# Mutating a minibinder against acylphosphatase

The target is acylphosphatase from Alphaproteobacteria.

Target sequence: MPETAIHVYIEGRVQGVWFRGWTQKQAVKLGLSGWVRNLSDGRVEAVFAGEPAKVDTMLSLCRKGPPLARVDNITTSETDAPAGAGFETRPTT

Starting binder sequence: SSSNMSSSEKRKEVKKLEKMVEKVGKAGTEKEMLKFVSDLIKKAMKVLQSKDFNRSANNFLKALKDPKKSKEEKEIIRETFIMMMYSDLKQFLQ

In silico complex, binder last:
């Protein structure tokens, strides 16, 4: 099965609302690999890798986010799949 | 300070938080529920002593006190906080 990997920037009220933990939980449910982190400029950054339909579902979920989030914009681009299995949280940069 | 807590001490604190979650579920009025959830959030912050958790927990507390939010919205916010708390407590016990 071909896999896809999508890099995203998520803008809005997306920090301090459990966005990273929520993202990891959803990605694991969907069987996706990749990572998520906060950026010091207030954005959330992630890579979702896996089956294209599951990545599309994850992106749709991110447009709403957890209950306290307000997602104003998501920027996507194709990327290389990260090494390793599973979905991790990375340090803020 | 919780920085030097033993595994046994950590388990005791988690059990206290679990009992507080049960108390929230038994609240008879919205006023009681908000009081019990507020106490739960504040206790969880003292136990976990995590900058990231505390930032989110304070935002959940503010949202639960917002009169513009419906009862249905506050129910979802409360349930989401409890999920966040248990997720962080799992790592706290490791």

Every structure and outcome here is a computed view of the interface, not something measured in a lab.

## Round 1: D52Q

D52, in the binder's third helix, forms a salt bridge with target R20. With glutamine there, predicted affinity decreases sharply. Q52 still hydrogen bonds to R20 and rests against it, but a neutral amide is probably a poor substitute for a negative charge beside arginine. The starting design remains the running best.

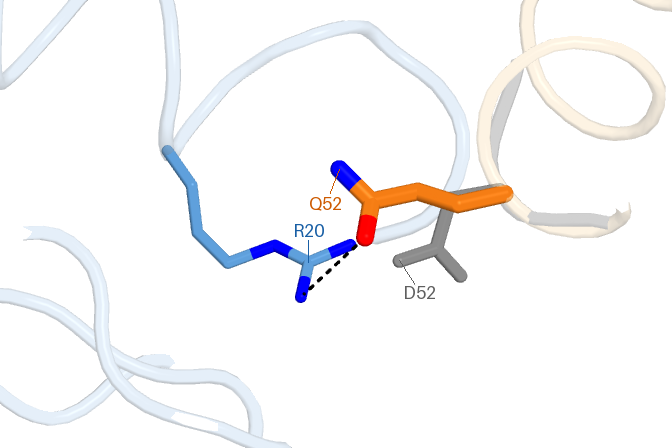
D52Q beside target R20, with the old side chain in gray, the new one in orange and target residues in blue. Dashes in these pictures mark polar contacts in a single prediction; some don't hold up in repeat predictions, and the text doesn't count them.

## Round 2: F60L

Binder F60, also in helix 3, lies against L68 in a target loop. The predicted effect of leucine is strongly negative, and the mutation is dropped. No reliable binding arrangement emerges, so the reason is a guess: leucine may fill too little of the ring's space.

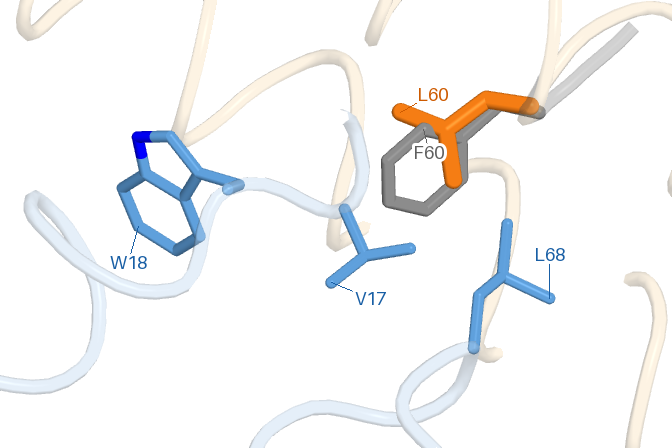
F60L with target V17, W18 and L68.

## Round 3: F60M

Methionine now replaces the same ring next to target L68. This variant underperforms in silico by a wide margin and is set aside. M60 keeps the L68 contact, and binder S56 even gains a hydrogen bond to the backbone of target W18. The contacts do not explain the loss, though a flexible chain may support the interface less well than a rigid ring.

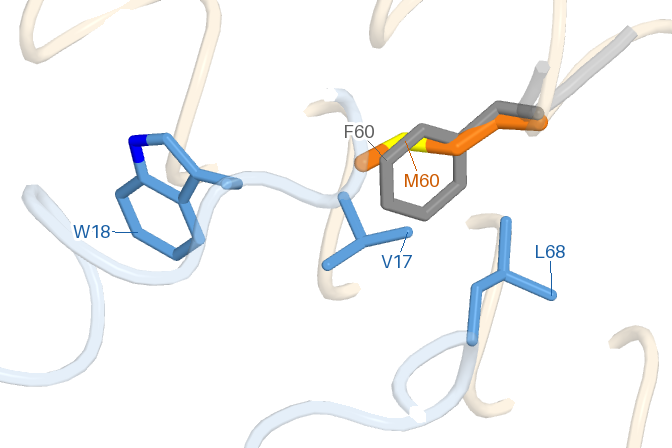
F60M near target V17, W18 and L68.

## Round 4: I76F

In binder helix 4, I76 touches target P67. Phenylalanine leaves predicted affinity essentially unchanged, so I76 stays. F76 meets the same proline and finds no additional partner, suggesting that the extra bulk is tolerated but unused.

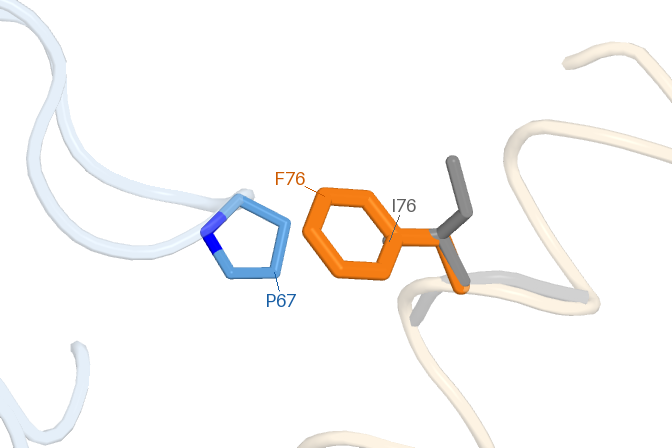
I76F beside target P67.

## Round 5: F60I

This round swaps binder F60, the neighbor of target L68, for isoleucine. Predicted affinity is far lower, and no dependable complex is modelled. Three nonaromatic, hydrophobic replacements have now fallen well short, which suggests that position 60 needs a ring's size or shape. F60 is retained.

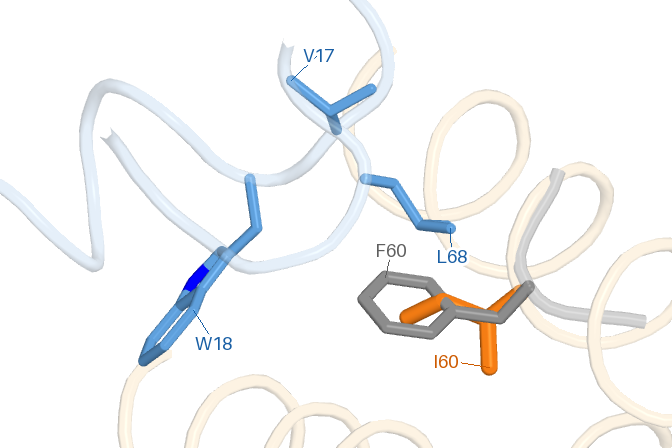
F60I with target V17, W18 and L68.

## Round 6: S56N+I76V+T80P

Binder S56, in helix 3, only grazes target G16, V17 and W18. In helix 4, I76 touches target P67, and T80 touches both W18 and P67. The combined predicted effect is negative, and none of the mutations is kept.

N56 nestles against G16 and W18 and hydrogen bonds to the backbone of V17 and W18. However, V76 has no lasting target contact, and P80 reaches only P67. Binder M83 also loses W18, while binder F53, F81 and D88 pick it up. Proline may distort helix 4, but this round cannot single out a cause.

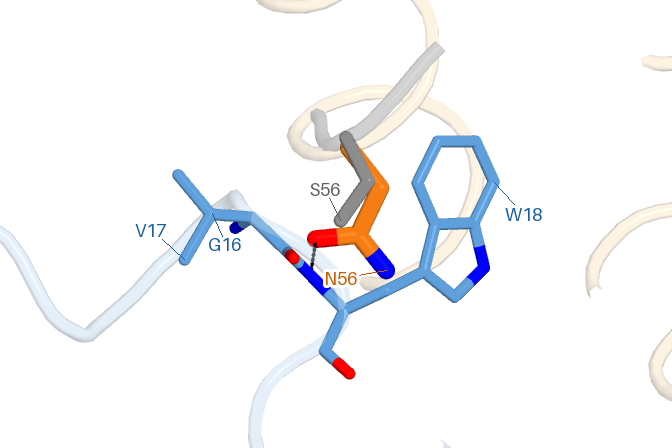
S56N beside target G16, V17 and W18.

## Round 7: N59D+F60E+M84S

Binder N59 hydrogen bonds to the backbone of target G16, F60 meets target L68, and M84, in helix 4, lies against target W18. Predicted affinity decreases steeply, leaving the running best as it is. The variant has no trustworthy placement on the target. Trading two hydrophobic side chains for polar ones while adding two negative charges could account for that.

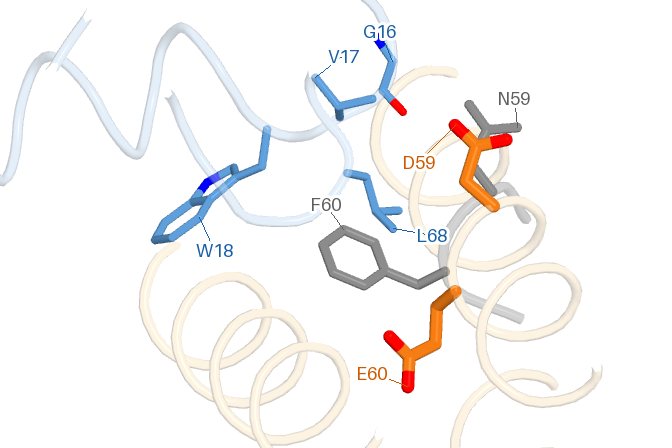
F60E and N59D, laid onto the earlier design's pose, with target G16, V17, W18 and L68.

## Round 8: D52I+N59R+M84P

These mutations replace the binder's salt bridge to target R20, its hydrogen bond to G16 and one of its contacts with W18. The trio badly underperforms in silico and is discarded. How it would sit on the target is uncertain. The lost charge, the bulky arginine and a proline within a helix are all plausible causes.

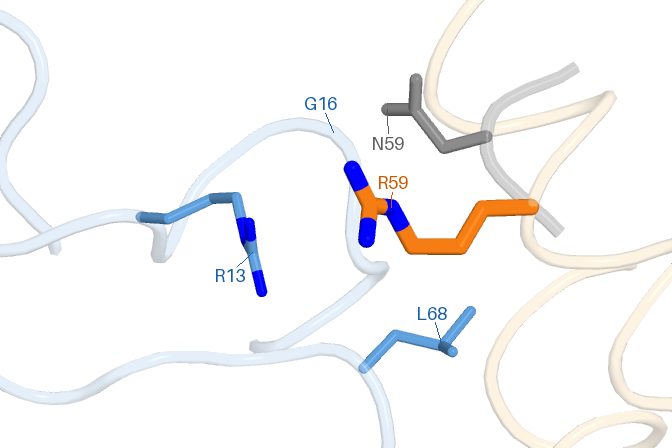
N59R with target R13, G16 and L68.

## Round 9: R55N+A63G

In helix 3, binder R55 lies along target Q15 and G16 and hydrogen bonds to Q15, while A63 touches target L68. Predicted affinity is much lower, so both original residues stay.

N55 only brushes G16, and G63 hardly reaches L68. New contacts from binder F60 to target V17 and W18, and from binder I77 to target P67, do not compensate. Shortening both side chains probably loosens the fit, and glycine may also destabilize the helix.

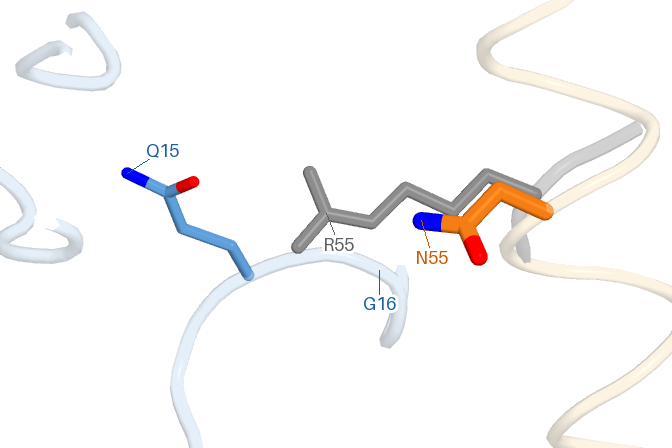
R55N beside target Q15 and G16.

## Round 10: M84F

Binder M84 rests on target W18. With phenylalanine, predicted affinity decreases, and the mutation is not adopted. F84 reaches target G21 and W22 as well as W18, and binder F53, S56 and F60 gain contacts. Yet binder T80 and M83 both lose W18. The rigid ring may disturb the fit around the tryptophan, so touching more residues need not help.

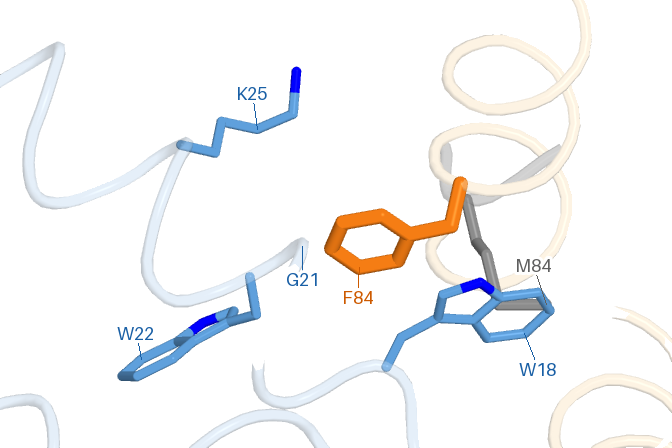
M84F with target W18, G21, W22 and K25.

## Round 11: D52N

Asparagine replaces binder D52, the salt-bridge partner of target R20. The predicted effect is strongly negative, and no convincing complex results. Asparagine is nearly the same size as aspartate, so this result, together with D52Q, points to the charge as what matters. D52 stays.

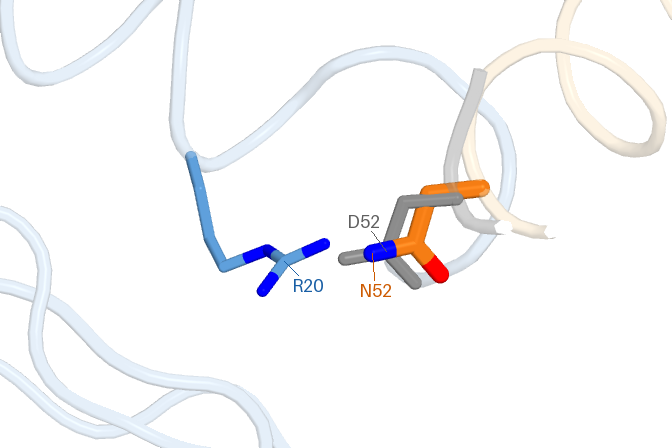
D52N, laid onto the earlier design's pose, beside target R20.

## Round 12: M84E

Glutamate takes the place of binder M84 against target W18. Predicted affinity falls far below that of the running best, still the starting design. The binder cannot be placed with confidence. A likely reason is the cost of shielding a charge from water where a hydrophobic chain used to sit.

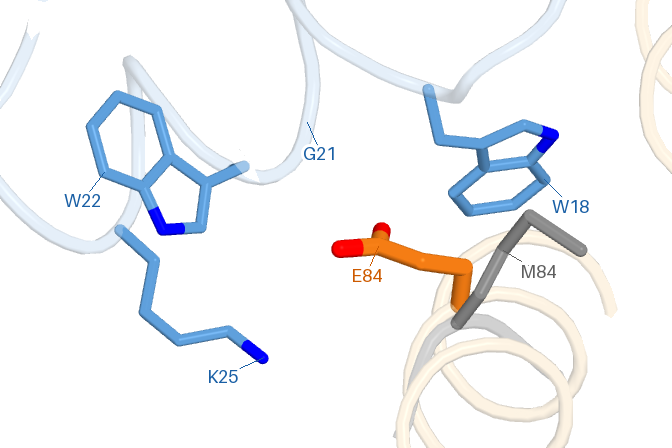
M84E near target W18, G21, W22 and K25.

## Round 13: M83E+S87Y

In helix 4, binder M83 lies against target W18, which S87 only skims. The pair outperforms the starting design in silico and becomes the running best.

E83 keeps the W18 contact and adds a salt bridge to target K25. Y87 covers W18 and G21 and hydrogen bonds to target Q24. Both thus reach a target helix, and either could drive the gain. Glutamate may suit position 83 better than 84 because here it finds a positive partner.

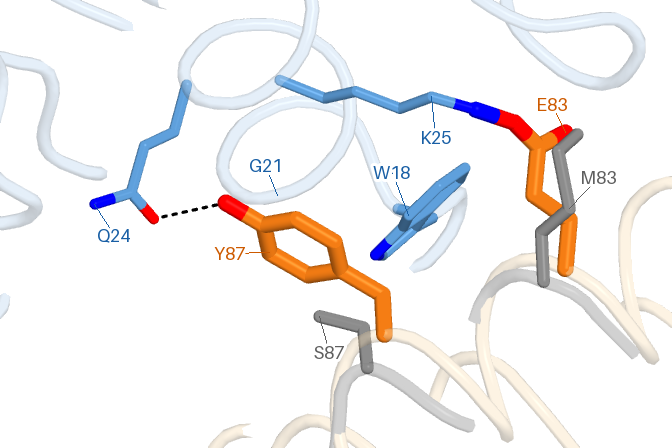
S87Y and M83E with target W18, G21, Q24 and K25.

## Round 14: D88E

Binder D88, in helix 4, makes only glancing contact with target W18. With glutamate, predicted affinity increases, and D88E joins the running best. E88 hydrogen bonds to W18, and binder S56 now settles against that residue too. The extra methylene probably brings the carboxylate within reach of the tryptophan's ring NH.

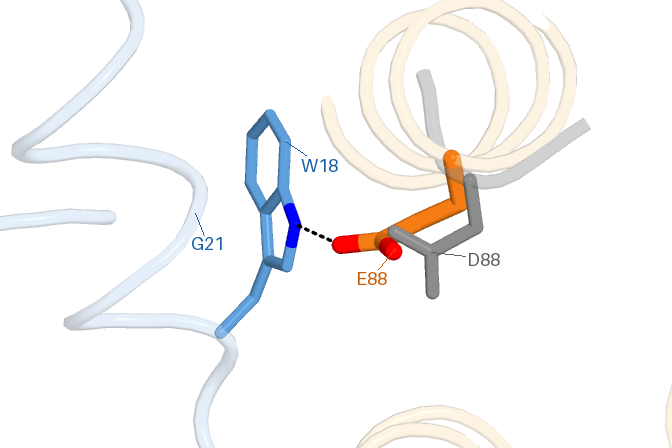
D88E beside target W18 and G21.

## Round 15: R55H+I77V

In the running best, binder R55 lies along target Q15 and G16, and I77, in helix 4, touches target L68. The predicted effect is about neutral, and the pair is not carried forward.

H55 keeps only G16, and V77 scarcely meets L68. Meanwhile, binder S56 gains a hydrogen bond to the backbone of target V17, and binder F60 gains contact with target W18. These gains and losses may cancel.

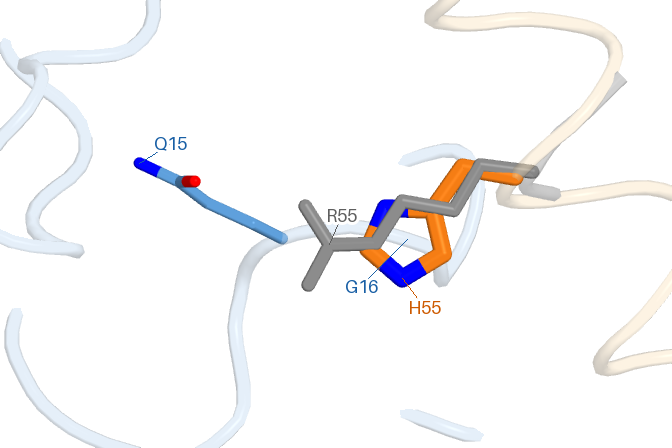
R55H beside target Q15 and G16.

## Round 16: S56N+N59H+F60Y

Binder S56 now touches target W18 and hydrogen bonds to its backbone, N59 bonds to the backbone of G16, and F60 meets L68. Predicted affinity is higher with these three helix 3 mutations, and all enter the running best.

N56 lies against G16 and W18 and bonds to the backbone of both V17 and W18. H59 preserves the G16 hydrogen bond and adds close contact there. Y60 keeps a ring against L68, touches V17 and bonds to its backbone, presumably through the hydroxyl. Binder E88 loses its bond to W18.

Satisfying more of this loop's backbone may explain the gain, though no single mutation can be credited. N56 made the same contacts in round 6, hinting that its companions caused that loss.

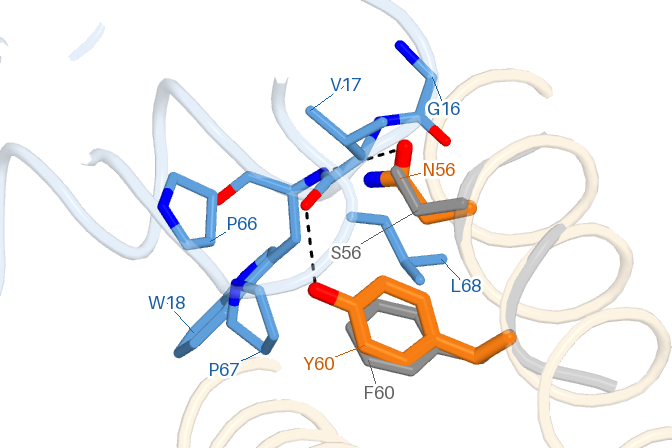
S56N and F60Y with target G16, V17, W18, P66, P67 and L68.

## Round 17: Y60F+T80A+E83R

Binder Y60 touches target V17 and L68 and bonds to the V17 backbone. T80 meets target W18 and P67, while E83 touches W18 and pairs with target K25. This variant underperforms heavily in silico and is dropped.

No credible binding geometry emerges. Arginine could repel K25, alanine offers less surface, and phenylalanine lacks the hydroxyl, but their shares of the loss cannot be separated.

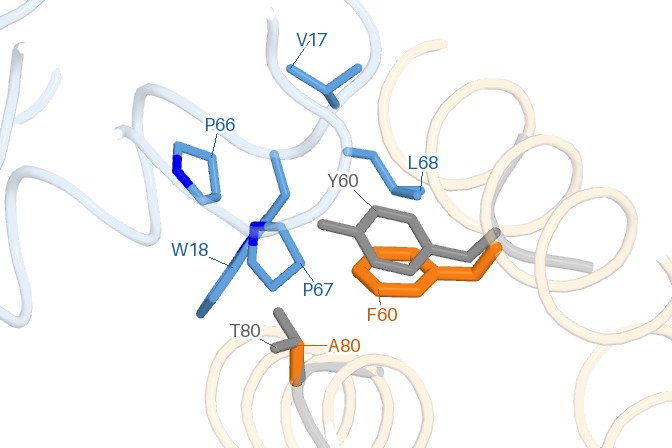
Y60F and T80A with target V17, W18, P66, P67 and L68.

## The final design

The overall best is the round 16 design, carrying S56N+N59H+F60Y+M83E+S87Y+D88E. Its predicted affinity is far higher than the starting design's, and its interface is modelled with confidence.

Final binder sequence: SSSNMSSSEKRKEVKKLEKMVEKVGKAGTEKEMLKFVSDLIKKAMKVLQSKDFNRNANHYLKALKDPKKSKEEKEIIRETFIEMMYYELKQFLQ

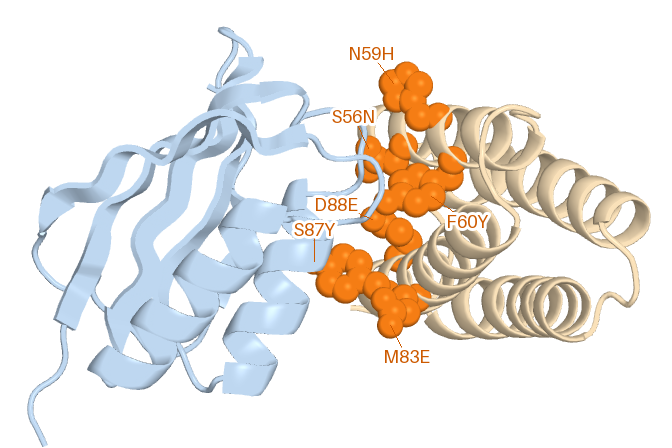
The whole final complex, with the target in pale blue, the binder in pale orange and side chains that differ from the start as orange spheres.

## What this target wants from a binder

Along binder helix 3, the predictions favor aspartate at 52 facing target R20 and an aromatic ring at 60 against target L68. They also favor N56, H59 and Y60 as a set that hydrogen bonds to the target backbone from G16 to W18. Binder R55 and A63 supply flanking contacts with target Q15, G16 and L68.

Along helix 4, they favor hydrophobic contact from binder I76 and I77 to target P67 and L68, with T80 and a flexible, nonpolar M84 against target W18. The binder pair E83 and Y87 extends the interface to target K25, G21 and Q24. Glutamate is preferred to aspartate at 88, although its hydrogen bond does not persist in the final model.

The predictions argue against a neutral residue at 52, a nonaromatic one at 60, and glutamate or phenylalanine at 84. Helical prolines, shortening 55 and 63 together, and a positive charge at 83 also look unfavorable, though each was seen only in combination. Extra contacts alone are no guarantee of higher predicted affinity, especially when they displace existing ones around target W18.